The difficulty of this site is that it asks for two kinds of chemistry at once. The target is a bacterial DNA-binding protein of the MmcQ/YjbR family, and the patch considered here sets exposed aromatic side chains, Phe25, Phe77 and Trp84, among many lysines. Greasy surface rewards side chains that shed water easily, lysines reward negative charge, and the target's exposed backbone offers hydrogen bonds to any group placed to meet them. The binder is a nanobody, which reaches the target through three loops, CDR1, CDR2 and CDR3. No experiment stands behind what follows: structures and binding outcomes alike were computed, not measured. Residues are numbered sequentially along each chain.

Target sequence: MKKPIAFSFVLDELFSIHPTVKPMFGCHAIYHGEKIVLITRNKPEHAYDNGVWVATTPEHHDSLKSEFPSLRSINLFGSKETAWQNIPAEADDFEEAVLKACAHICKGDKRIGKIPKAKKRKKS

Starting nanobody sequence: QVQLVESGGGLVQAGGSLRLSCAVSGRTFRIILVGWFRQAPGKEREFVAGIFWSGGFTYVADSAKGRFTISRDNAKNSVYLQMDSLKPEDTALYYCAASDDEFLDEEHLEKYMSYWGQGTQVTVSS

This is the structural model for those sequences.
Amino acid sequence: MKKPIAFSFVLDELFSIHPTVKPMFGCHAIYHGEKIVLITRNKPEHAYDNGVWVATTPEHHDSLKSEFPSLRSINLFGSKETAWQNIPAEADDFEEAVLKACAHICKGDKRIGKIPKAKKRKKS
Amino acid sequence: QVQLVESGGGLVQAGGSLRLSCAVSGRTFRIILVGWFRQAPGKEREFVAGIFWSGGFTYVADSAKGRFTISRDNAKNSVYLQMDSLKPEDTALYYCAASDDEFLDEEHLEKYMSYWGQGTQVTVSS
Repeated sequence: MKKPIAFSFVLDELFSIHPTVKPMFGCHAIYHGEKIVLITRNKPEHAYDNGVWVATTPEHHDSLKSEFPSLRSINLFGSKETAWQNIPAEADDFEEAVLKACAHICKGDKRIGKIPKAKKRKKS
Repeated sequence: QVQLVESGGGLVQAGGSLRLSCAVSGRTFRIILVGWFRQAPGKEREFVAGIFWSGGFTYVADSAKGRFTISRDNAKNSVYLQMDSLKPEDTALYYCAASDDEFLDEEHLEKYMSYWGQGTQVTVSS
């Protein structure tokens, strides 16, 4: 039995970039080409981390937080500041923020997306 | 530097149980996930179960779901694999491994494991 994709409306918003979806530990990872851009999570356990996770790096956190005030690090990873940043499902502006993040992705925002280590080796 | 030492392997009859232990030491604050992998003779190494180090969220491969449980003892910095209802096909060398990569993915999980133990043998006889 396939698990439903949490917050699947993001796929409609990303339609123009032809996103692909892969399983990710009971959640779903969303790709633009070889770049992972989002994880969607909505599970009963560890609900603090439910939401839409934005793939980024710490150098972009300040500029992204100015546009997405609800962004927060991933508690499951244990560190105070994680590279992944969550738009939490519980945020008052959740849907608006997710739609804005999707719009940024569609425009090619360089702050969002990462080519995973495993895929980099294939393009030598 | 992170070091992983497995223990608890052995010979067991089909239907029996074993608990594997993985002692984790060194610079553990960067660890994202600790997992168990296994390799049977003539086969590729495969993922069995994993646990996110800080939050304790677990993920178990379909072949082990319902039979194996992964857990962590925070006080002992140890990860356990409880294996119940063992079958001869579970016979393998079992490895503990750890990743410090936040961008690890399920499809290529083994490639993200930077630290490996030496393995502990589990043999299930009929």

In the starting model, Leu33 of CDR1, Phe52 and Tyr59 of CDR2, and Leu104 and Leu109 of CDR3 gathered around target Phe25. Ile32 and Phe52 met Phe77. Farther along CDR3, Glu102 and Phe103 engaged the stretch around Trp84, while Glu107 paired with Lys22. This design was the first baseline.

Trial 1 took two CDR3 mutations, E102P + L109V. Note: the pair was expected to weaken the complex with the target, so the baseline stayed. Glu102 had packed on Phe77, Thr82 and Ala83, and its side chain had hydrogen-bonded to the backbone of Ala83 and Trp84. Pro102 kept only the hydrogen bond from its own backbone to Trp84 and now packed on Glu81. Val109 still met Phe25, as Leu109 had. Proline has no side-chain group that can hydrogen-bond, which probably contributed to the loss.

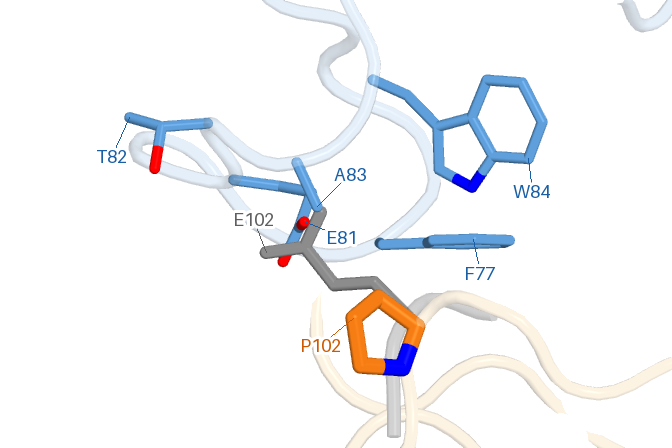
E102P with target residues Phe77, Glu81, Thr82, Ala83 and Trp84; the old side chain is gray, the new one orange and the target blue. Throughout, dashed lines are the polar contacts of just the one model drawn; the text follows the consensus of the predictions, so the two can differ.

Trial 2 joined a CDR2 mutation to a CDR3 one, G55A + F103V. Given both, the binder was predicted to bind the target worse, and the baseline was kept. Gly55 had made backbone hydrogen bonds to His46 and Leu76; Ala55 kept only a slight touch on Leu76. Phe103 had packed on Ala55, Ala83, Trp84 and Lys114 of the target, whereas Val103 packed on Ile36, Trp84 and Pro116. Nearby, Glu102 lost part of its hold on Ala83 and Trp84. The missing backbone bonds and the smaller side chain at 103 may both have mattered; the pairing cannot separate them.

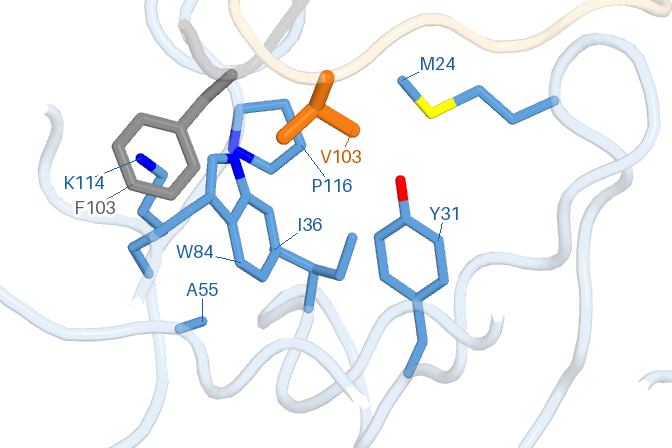
F103V with target residues Met24, Tyr31, Ile36, Ala55, Trp84, Lys114 and Pro116.

Trial 3 tested Y59V + H108W, in CDR2 and CDR3. As for this pair, the binder ended up with predicted binding about as good as before, and neither mutation was carried forward. Val59 still packed on Phe25, as Tyr59 had. His108 had packed on target Ala118, while Trp108, though larger, only grazed Lys22 and Ala118. A likely reading is that Phe25 accepts a smaller greasy side chain at 59.

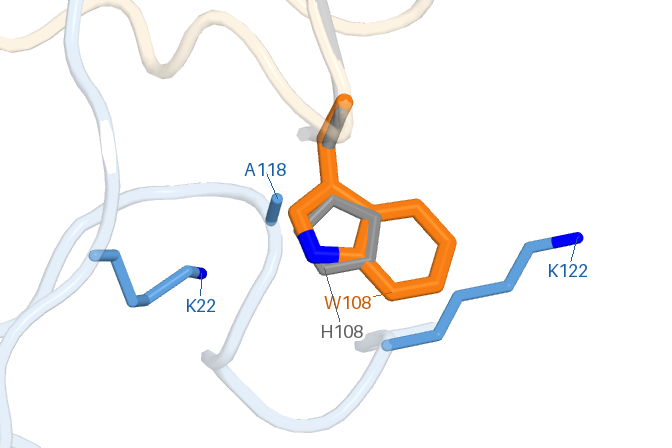
H108W with target residues Lys22, Ala118 and Lys122.

Trial 4 changed CDR1 and CDR3 together, L33I + L109H. Introduced into the baseline, the pair produced a large predicted loss in binding to the target, and the baseline stayed. Both new side chains still packed on Phe25, just as the two leucines had. Elsewhere, Phe52 lost its contact with Phe25, and Tyr112 lost its packing on Lys117 and its hydrogen bond to the backbone of Ala118. Histidine is more polar than leucine and so probably a poorer partner for a phenylalanine ring, but the contacts do not fully explain so large a drop.

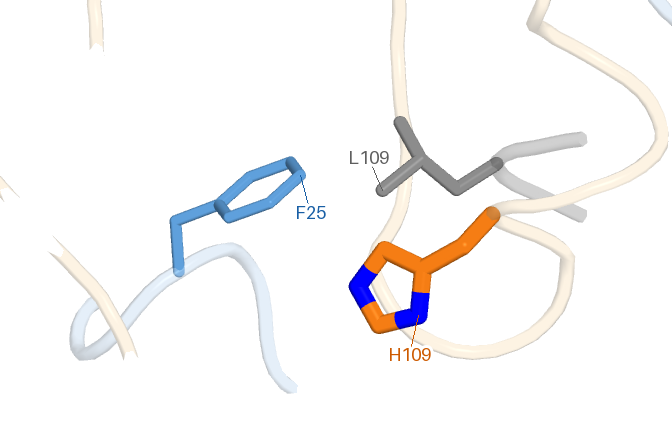
L109H with target residue Phe25.

Trial 5 made two CDR2 mutations, S54A + F57L. The double variant was built from the baseline, and toward the target it was predicted to be the stronger binder. Both mutations were carried forward as the new baseline. Ser54 had only skimmed the stretch from Asn75 to Gly78; Ala54 packed on Phe77. Phe57 had packed on Lys43, Glu45 and His46, and Leu57 gave up Lys43 but gained Leu76. Removing a polar hydroxyl beside Phe77 and setting leucine against leucine plausibly suited this greasy edge, though the share of each mutation is unknown.

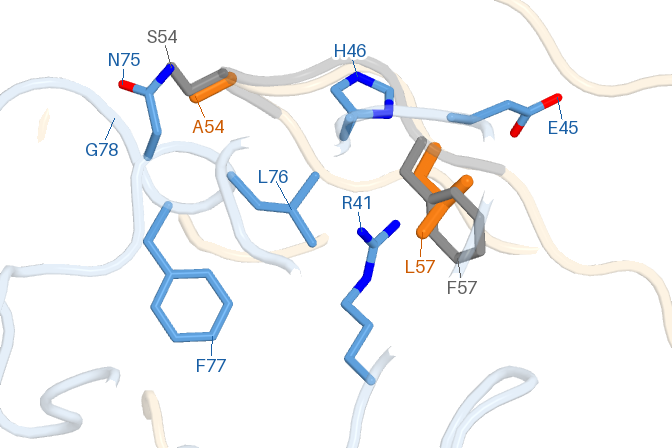
F57L and S54A with target residues Arg41, Glu45, His46, Asn75, Leu76, Phe77 and Gly78.

Trial 6 replaced two neighbors in CDR3, E102I + F103A. Note: this pair was expected to weaken the complex with the target, and by a large margin, so the trial 5 design remained the baseline. Ile102 packed on Phe77 and Trp84 but made none of Glu102's hydrogen bonds. Ala103 lost Phe103's packing and lay only lightly against Met24. The whole binder shifted, and Glu107 lost its salt bridge with Lys22. Alanine is probably too small to replace the phenylalanine, though the loss of Glu102 may weigh as much.

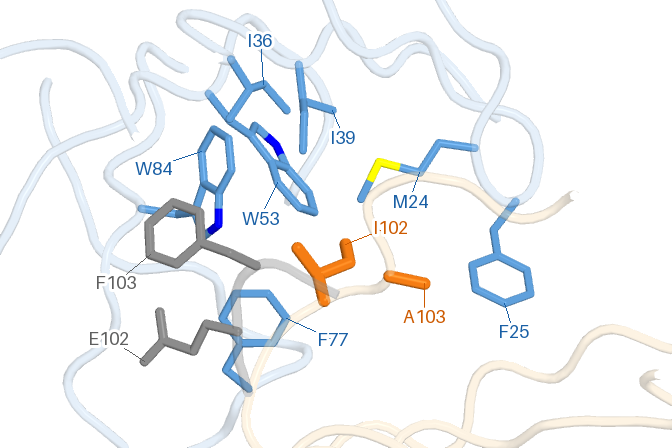
E102I and F103A with target residues Met24, Phe25, Ile36, Ile39, Trp53, Phe77 and Trp84.

Trial 7 combined I32L in CDR1 with D105W in CDR3. Given the two, the binder was predicted to bind the target worse, and the baseline held. Leu32 packed on Phe77 just as Ile32 had. Asp105 had packed on Met24; Trp105 moved to Lys22, and the salt bridge between Glu107 and that same lysine disappeared. Gly55 also lost its backbone hydrogen bonds to His46 and Leu76. Exchanging an acid for a neutral ring among lysines probably did not help.

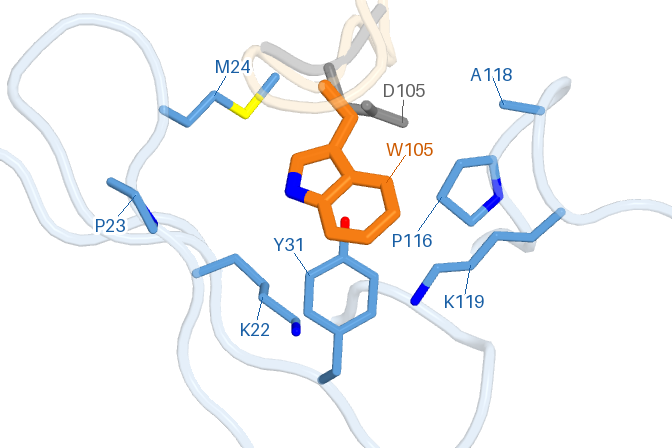
D105W with target residues Lys22, Pro23, Met24, Tyr31, Pro116, Ala118 and Lys119.

Trial 8 paired Y59A in CDR2 with E102V in CDR3. As for this combination, the binder ended up with far worse predicted binding, and the baseline was unchanged. Ala59 still packed on Phe25, though with much less side chain than Tyr59. Val102 packed on Phe77 and Trp84 but lacked the hydrogen bonds of Glu102. The binder shifted; Asp101 gained a salt bridge with Lys119, while Ala54 came away from Phe77 and Phe103 from Ala55. Valine's inability to hydrogen-bond through its side chain is a likely part of the cause.

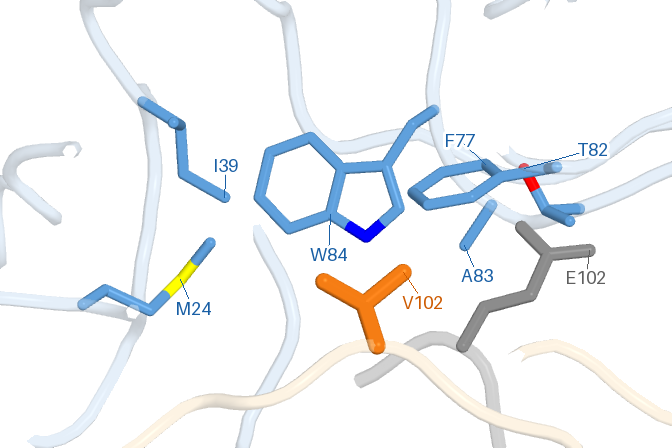
E102V with target residues Met24, Ile39, Phe77, Thr82, Ala83 and Trp84.

Trial 9 tried F29N in CDR1 with Y59F in CDR2. Introduced into the baseline, the pair produced no net change in predicted binding, and it was not carried forward. Position 29 lay at the rim, and Asn29 touched Lys80 as lightly as Phe29 had. Phe59 packed on Phe25 as Tyr59 had, which suggests that the tyrosine hydroxyl contributed little.

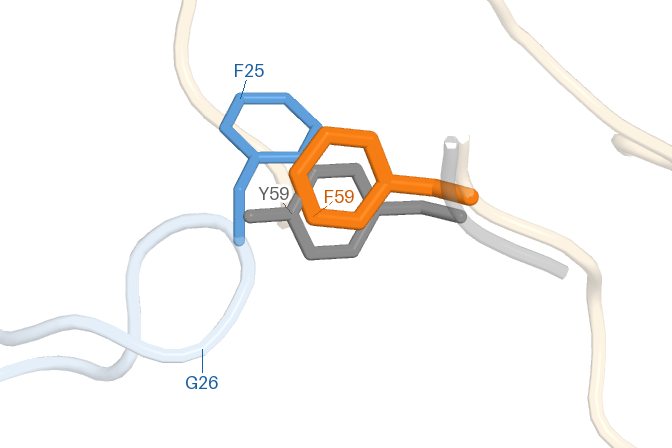
Y59F with target residues Phe25 and Gly26.

Trial 10 altered the cluster around Phe25 with L33K + F52Y, in CDR1 and CDR2. This variant, built from the baseline, was predicted to be by far the weaker binder, and the baseline stayed. Before the change, Leu33 lay lightly against Phe25, while Phe52 packed on both Phe25 and Phe77. Afterward the model gave no reliable placement of the binder, so the new contacts cannot be read. A charged lysine would probably be unwelcome beside Phe25, but this trial alone cannot separate it from the tyrosine.

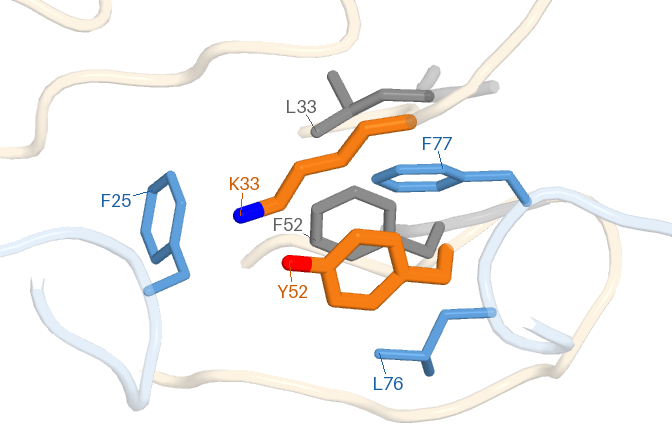
F52Y and L33K with target residues Phe25, Leu76 and Phe77.

Trial 11 removed two acids from CDR3 with D101P + E107L. Note: the pair was expected to weaken the complex with the target severely, and the baseline was retained. Asp101 had only brushed Lys117, whereas Glu107 had held a salt bridge with Lys22. Again no trustworthy placement emerged. Leucine cannot form that salt bridge, and proline may have disturbed the loop; which mattered more is unknown.

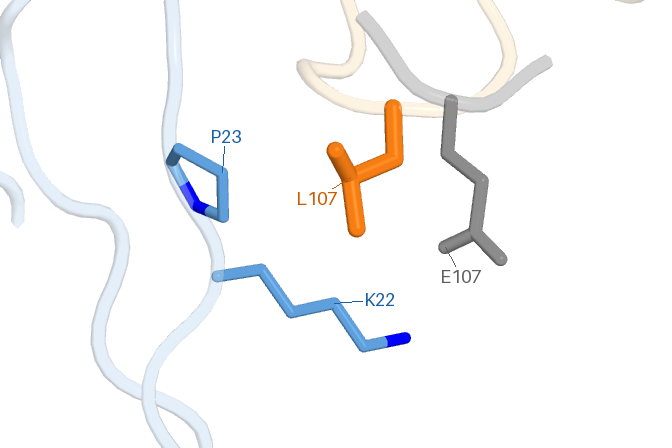
E107L with target residues Lys22 and Pro23.

Trial 12 placed two arginines in CDR2, A54R + Y59R. Given both, the binder was predicted to bind the target much worse, and neither was carried forward. Arg54 packed on Phe77 and Gly78 and even gained hydrogen bonds to Asn75, including its backbone. Arg59 still packed on Phe25. On contacts alone this looks adequate, so they do not explain the result; a cost for crowding positive charge against aromatic rings is one possibility.

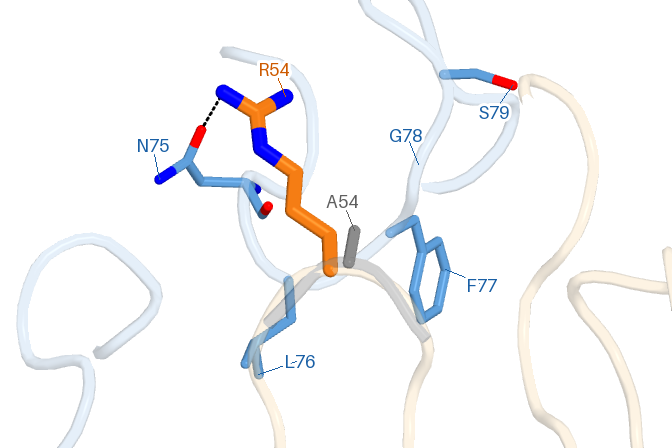
A54R with target residues Asn75, Leu76, Phe77, Gly78 and Ser79.

Trial 13 made two CDR3 mutations, D101E + F103K. As for this pair, the binder ended up with far worse predicted binding, and the baseline stayed. Asp101 had barely reached Lys117, and Phe103 had packed on Ala55, Ala83, Trp84 and Lys114. The new complex could not be placed with confidence. Lysine at 103 probably suffered from its charge, with target Lys114 close by.

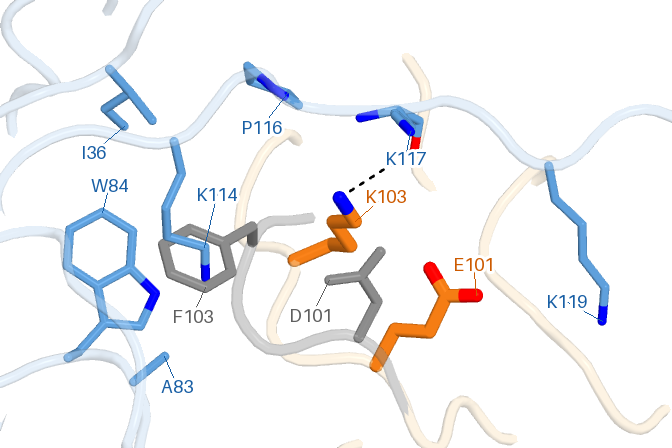
F103K and D101E with target residues Ile36, Ala83, Trp84, Lys114, Pro116, Lys117 and Lys119.

Trial 14 tested L57K in CDR2 with F103D in CDR3. Introduced into the baseline, the two produced a large predicted loss in binding to the target, and they were dropped. Lys57 formed a salt bridge with Glu45 but also sat near the like charge of Lys43, in place of Leu57's packing on Glu45, His46 and Leu76. Asp103 hydrogen-bonded to Trp84 and paired with Lys114, yet the phenylalanine's packing was gone. The new polar contacts probably did not repay the lost greasy ones.

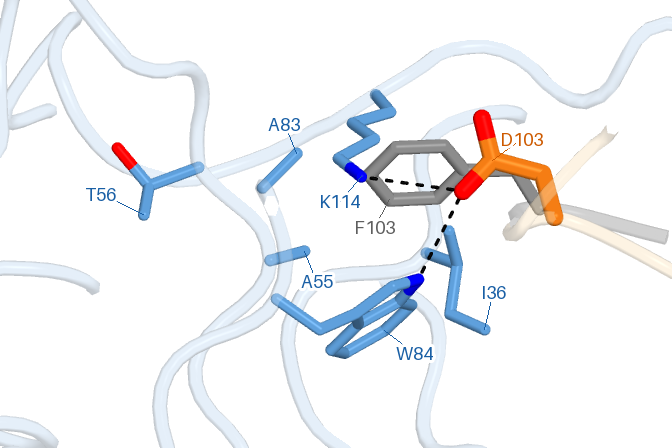
F103D with target residues Ile36, Ala55, Thr56, Ala83, Trp84 and Lys114.

Trial 15 changed both ends of CDR3, S99V + Y112Q. The variant was built from the baseline, and toward the target it was predicted to be the stronger binder, so both mutations were carried forward. Position 99 had no steady target contact before or after. Tyr112 had packed on Lys117 and Ala118 and hydrogen-bonded to the backbone of Ala118; Gln112 instead hydrogen-bonded to the backbone of Lys117. Glu106 gained a hydrogen bond to the backbone of Met24, and Asp105 moved from Met24 to Pro116. Glu107 lost its salt bridge and His108 its packing on Ala118. With gains and losses mixed, the contacts do not settle the cause.

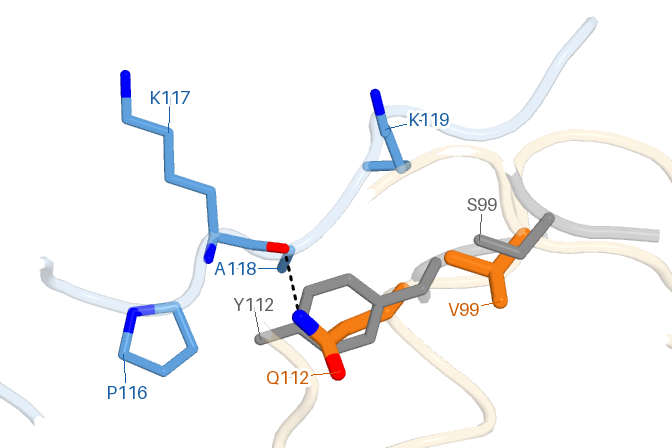
Y112Q and S99V with target residues Pro116, Lys117, Ala118 and Lys119.

Trial 16 combined L33M in CDR1 with E110R in CDR3. Note: the pair was expected to leave the complex with the target about unchanged, and the trial 15 design remained the baseline. Met33 packed on Phe25 as Leu33 had, one flexible greasy side chain standing in for another. Glu110 had formed a salt bridge with target Arg121, while Arg110 found no steady partner. That bridge probably added little.

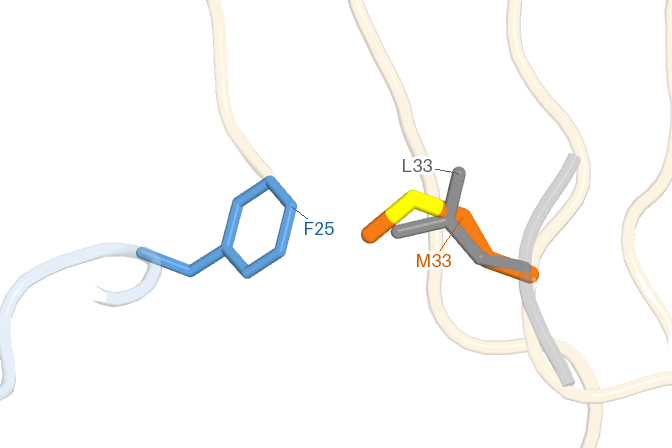
L33M with target residue Phe25.

Trial 17 paired F52Y in CDR2 with E110Q in CDR3. Given both, the binder was predicted to bind the target about equally well, and the baseline was kept. Tyr52 held Phe77 and gained Leu76 but left Phe25, which Phe47 of the binder now met. Gln110 lost the salt bridge with Arg121, while Asp105 gained one with Lys22. Tyrosine is still aromatic, which probably explains why position 52 tolerated it.

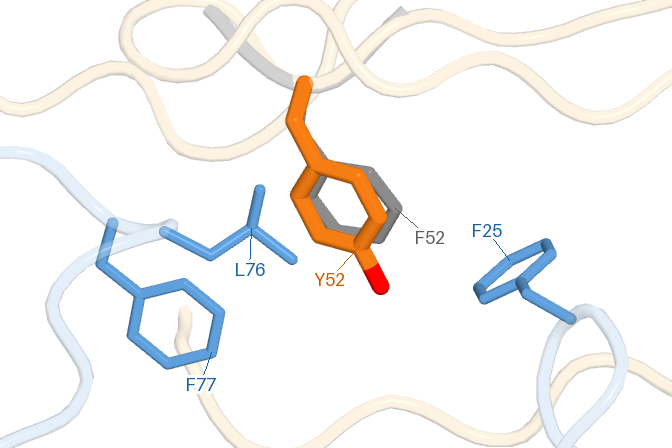
F52Y with target residues Phe25, Leu76 and Phe77.

The best design overall was therefore the one from trial 15, carrying S54A, F57L, S99V and Y112Q. It was predicted to bind far better than the starting nanobody.

Final nanobody sequence: QVQLVESGGGLVQAGGSLRLSCAVSGRTFRIILVGWFRQAPGKEREFVAGIFWAGGLTYVADSAKGRFTISRDNAKNSVYLQMDSLKPEDTALYYCAAVDDEFLDEEHLEKQMSYWGQGTQVTVSS

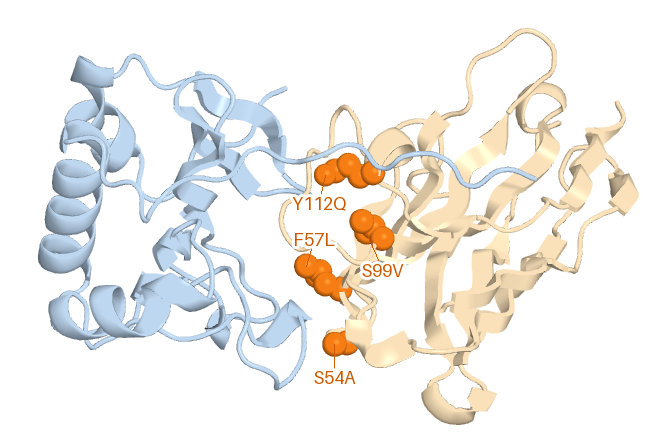
The whole final complex, with the target pale blue, the binder pale orange and the side chains that differ from the start shown as orange spheres.

What the predictions favor is a greasy core with selective polar contacts around it. Around target Phe25, position 33 wants an uncharged, greasy side chain: methionine was tolerated, while lysine appeared in a pair that failed badly. Since F52Y was later tolerated beside another mutation, the lysine is the likelier culprit there. Position 59 accepted tyrosine, phenylalanine or valine, but alanine and arginine each came with a large loss in mixed pairs. Leucine remains the safest choice at 109. Against Phe77 and Leu76, small alanine at 54 and leucine at 57 belong to the improved design, and Gly55 is best left alone for its backbone bonds.

At Trp84, the predictions favor keeping Phe103 and Glu102. Valine, alanine, lysine and aspartate at 103 all came with losses, as did proline, isoleucine and valine at 102. Each had a partner mutation, so the pattern is consistent rather than proven. Glutamate at 102 supplies hydrogen bonds that its replacements could not, and phenylalanine at 103 supplies broad aromatic packing.

Charge needs more judgment. Acids suit the lysine-rich side in principle, yet the Glu107 salt bridge was absent from the best design, and losing the one at Glu110 cost little in two pairs. Glutamine at 112 is worth keeping, though its own share is unresolved. The main things to avoid are charge pressed against Phe25 or Trp84, and trading packing there for a new salt bridge.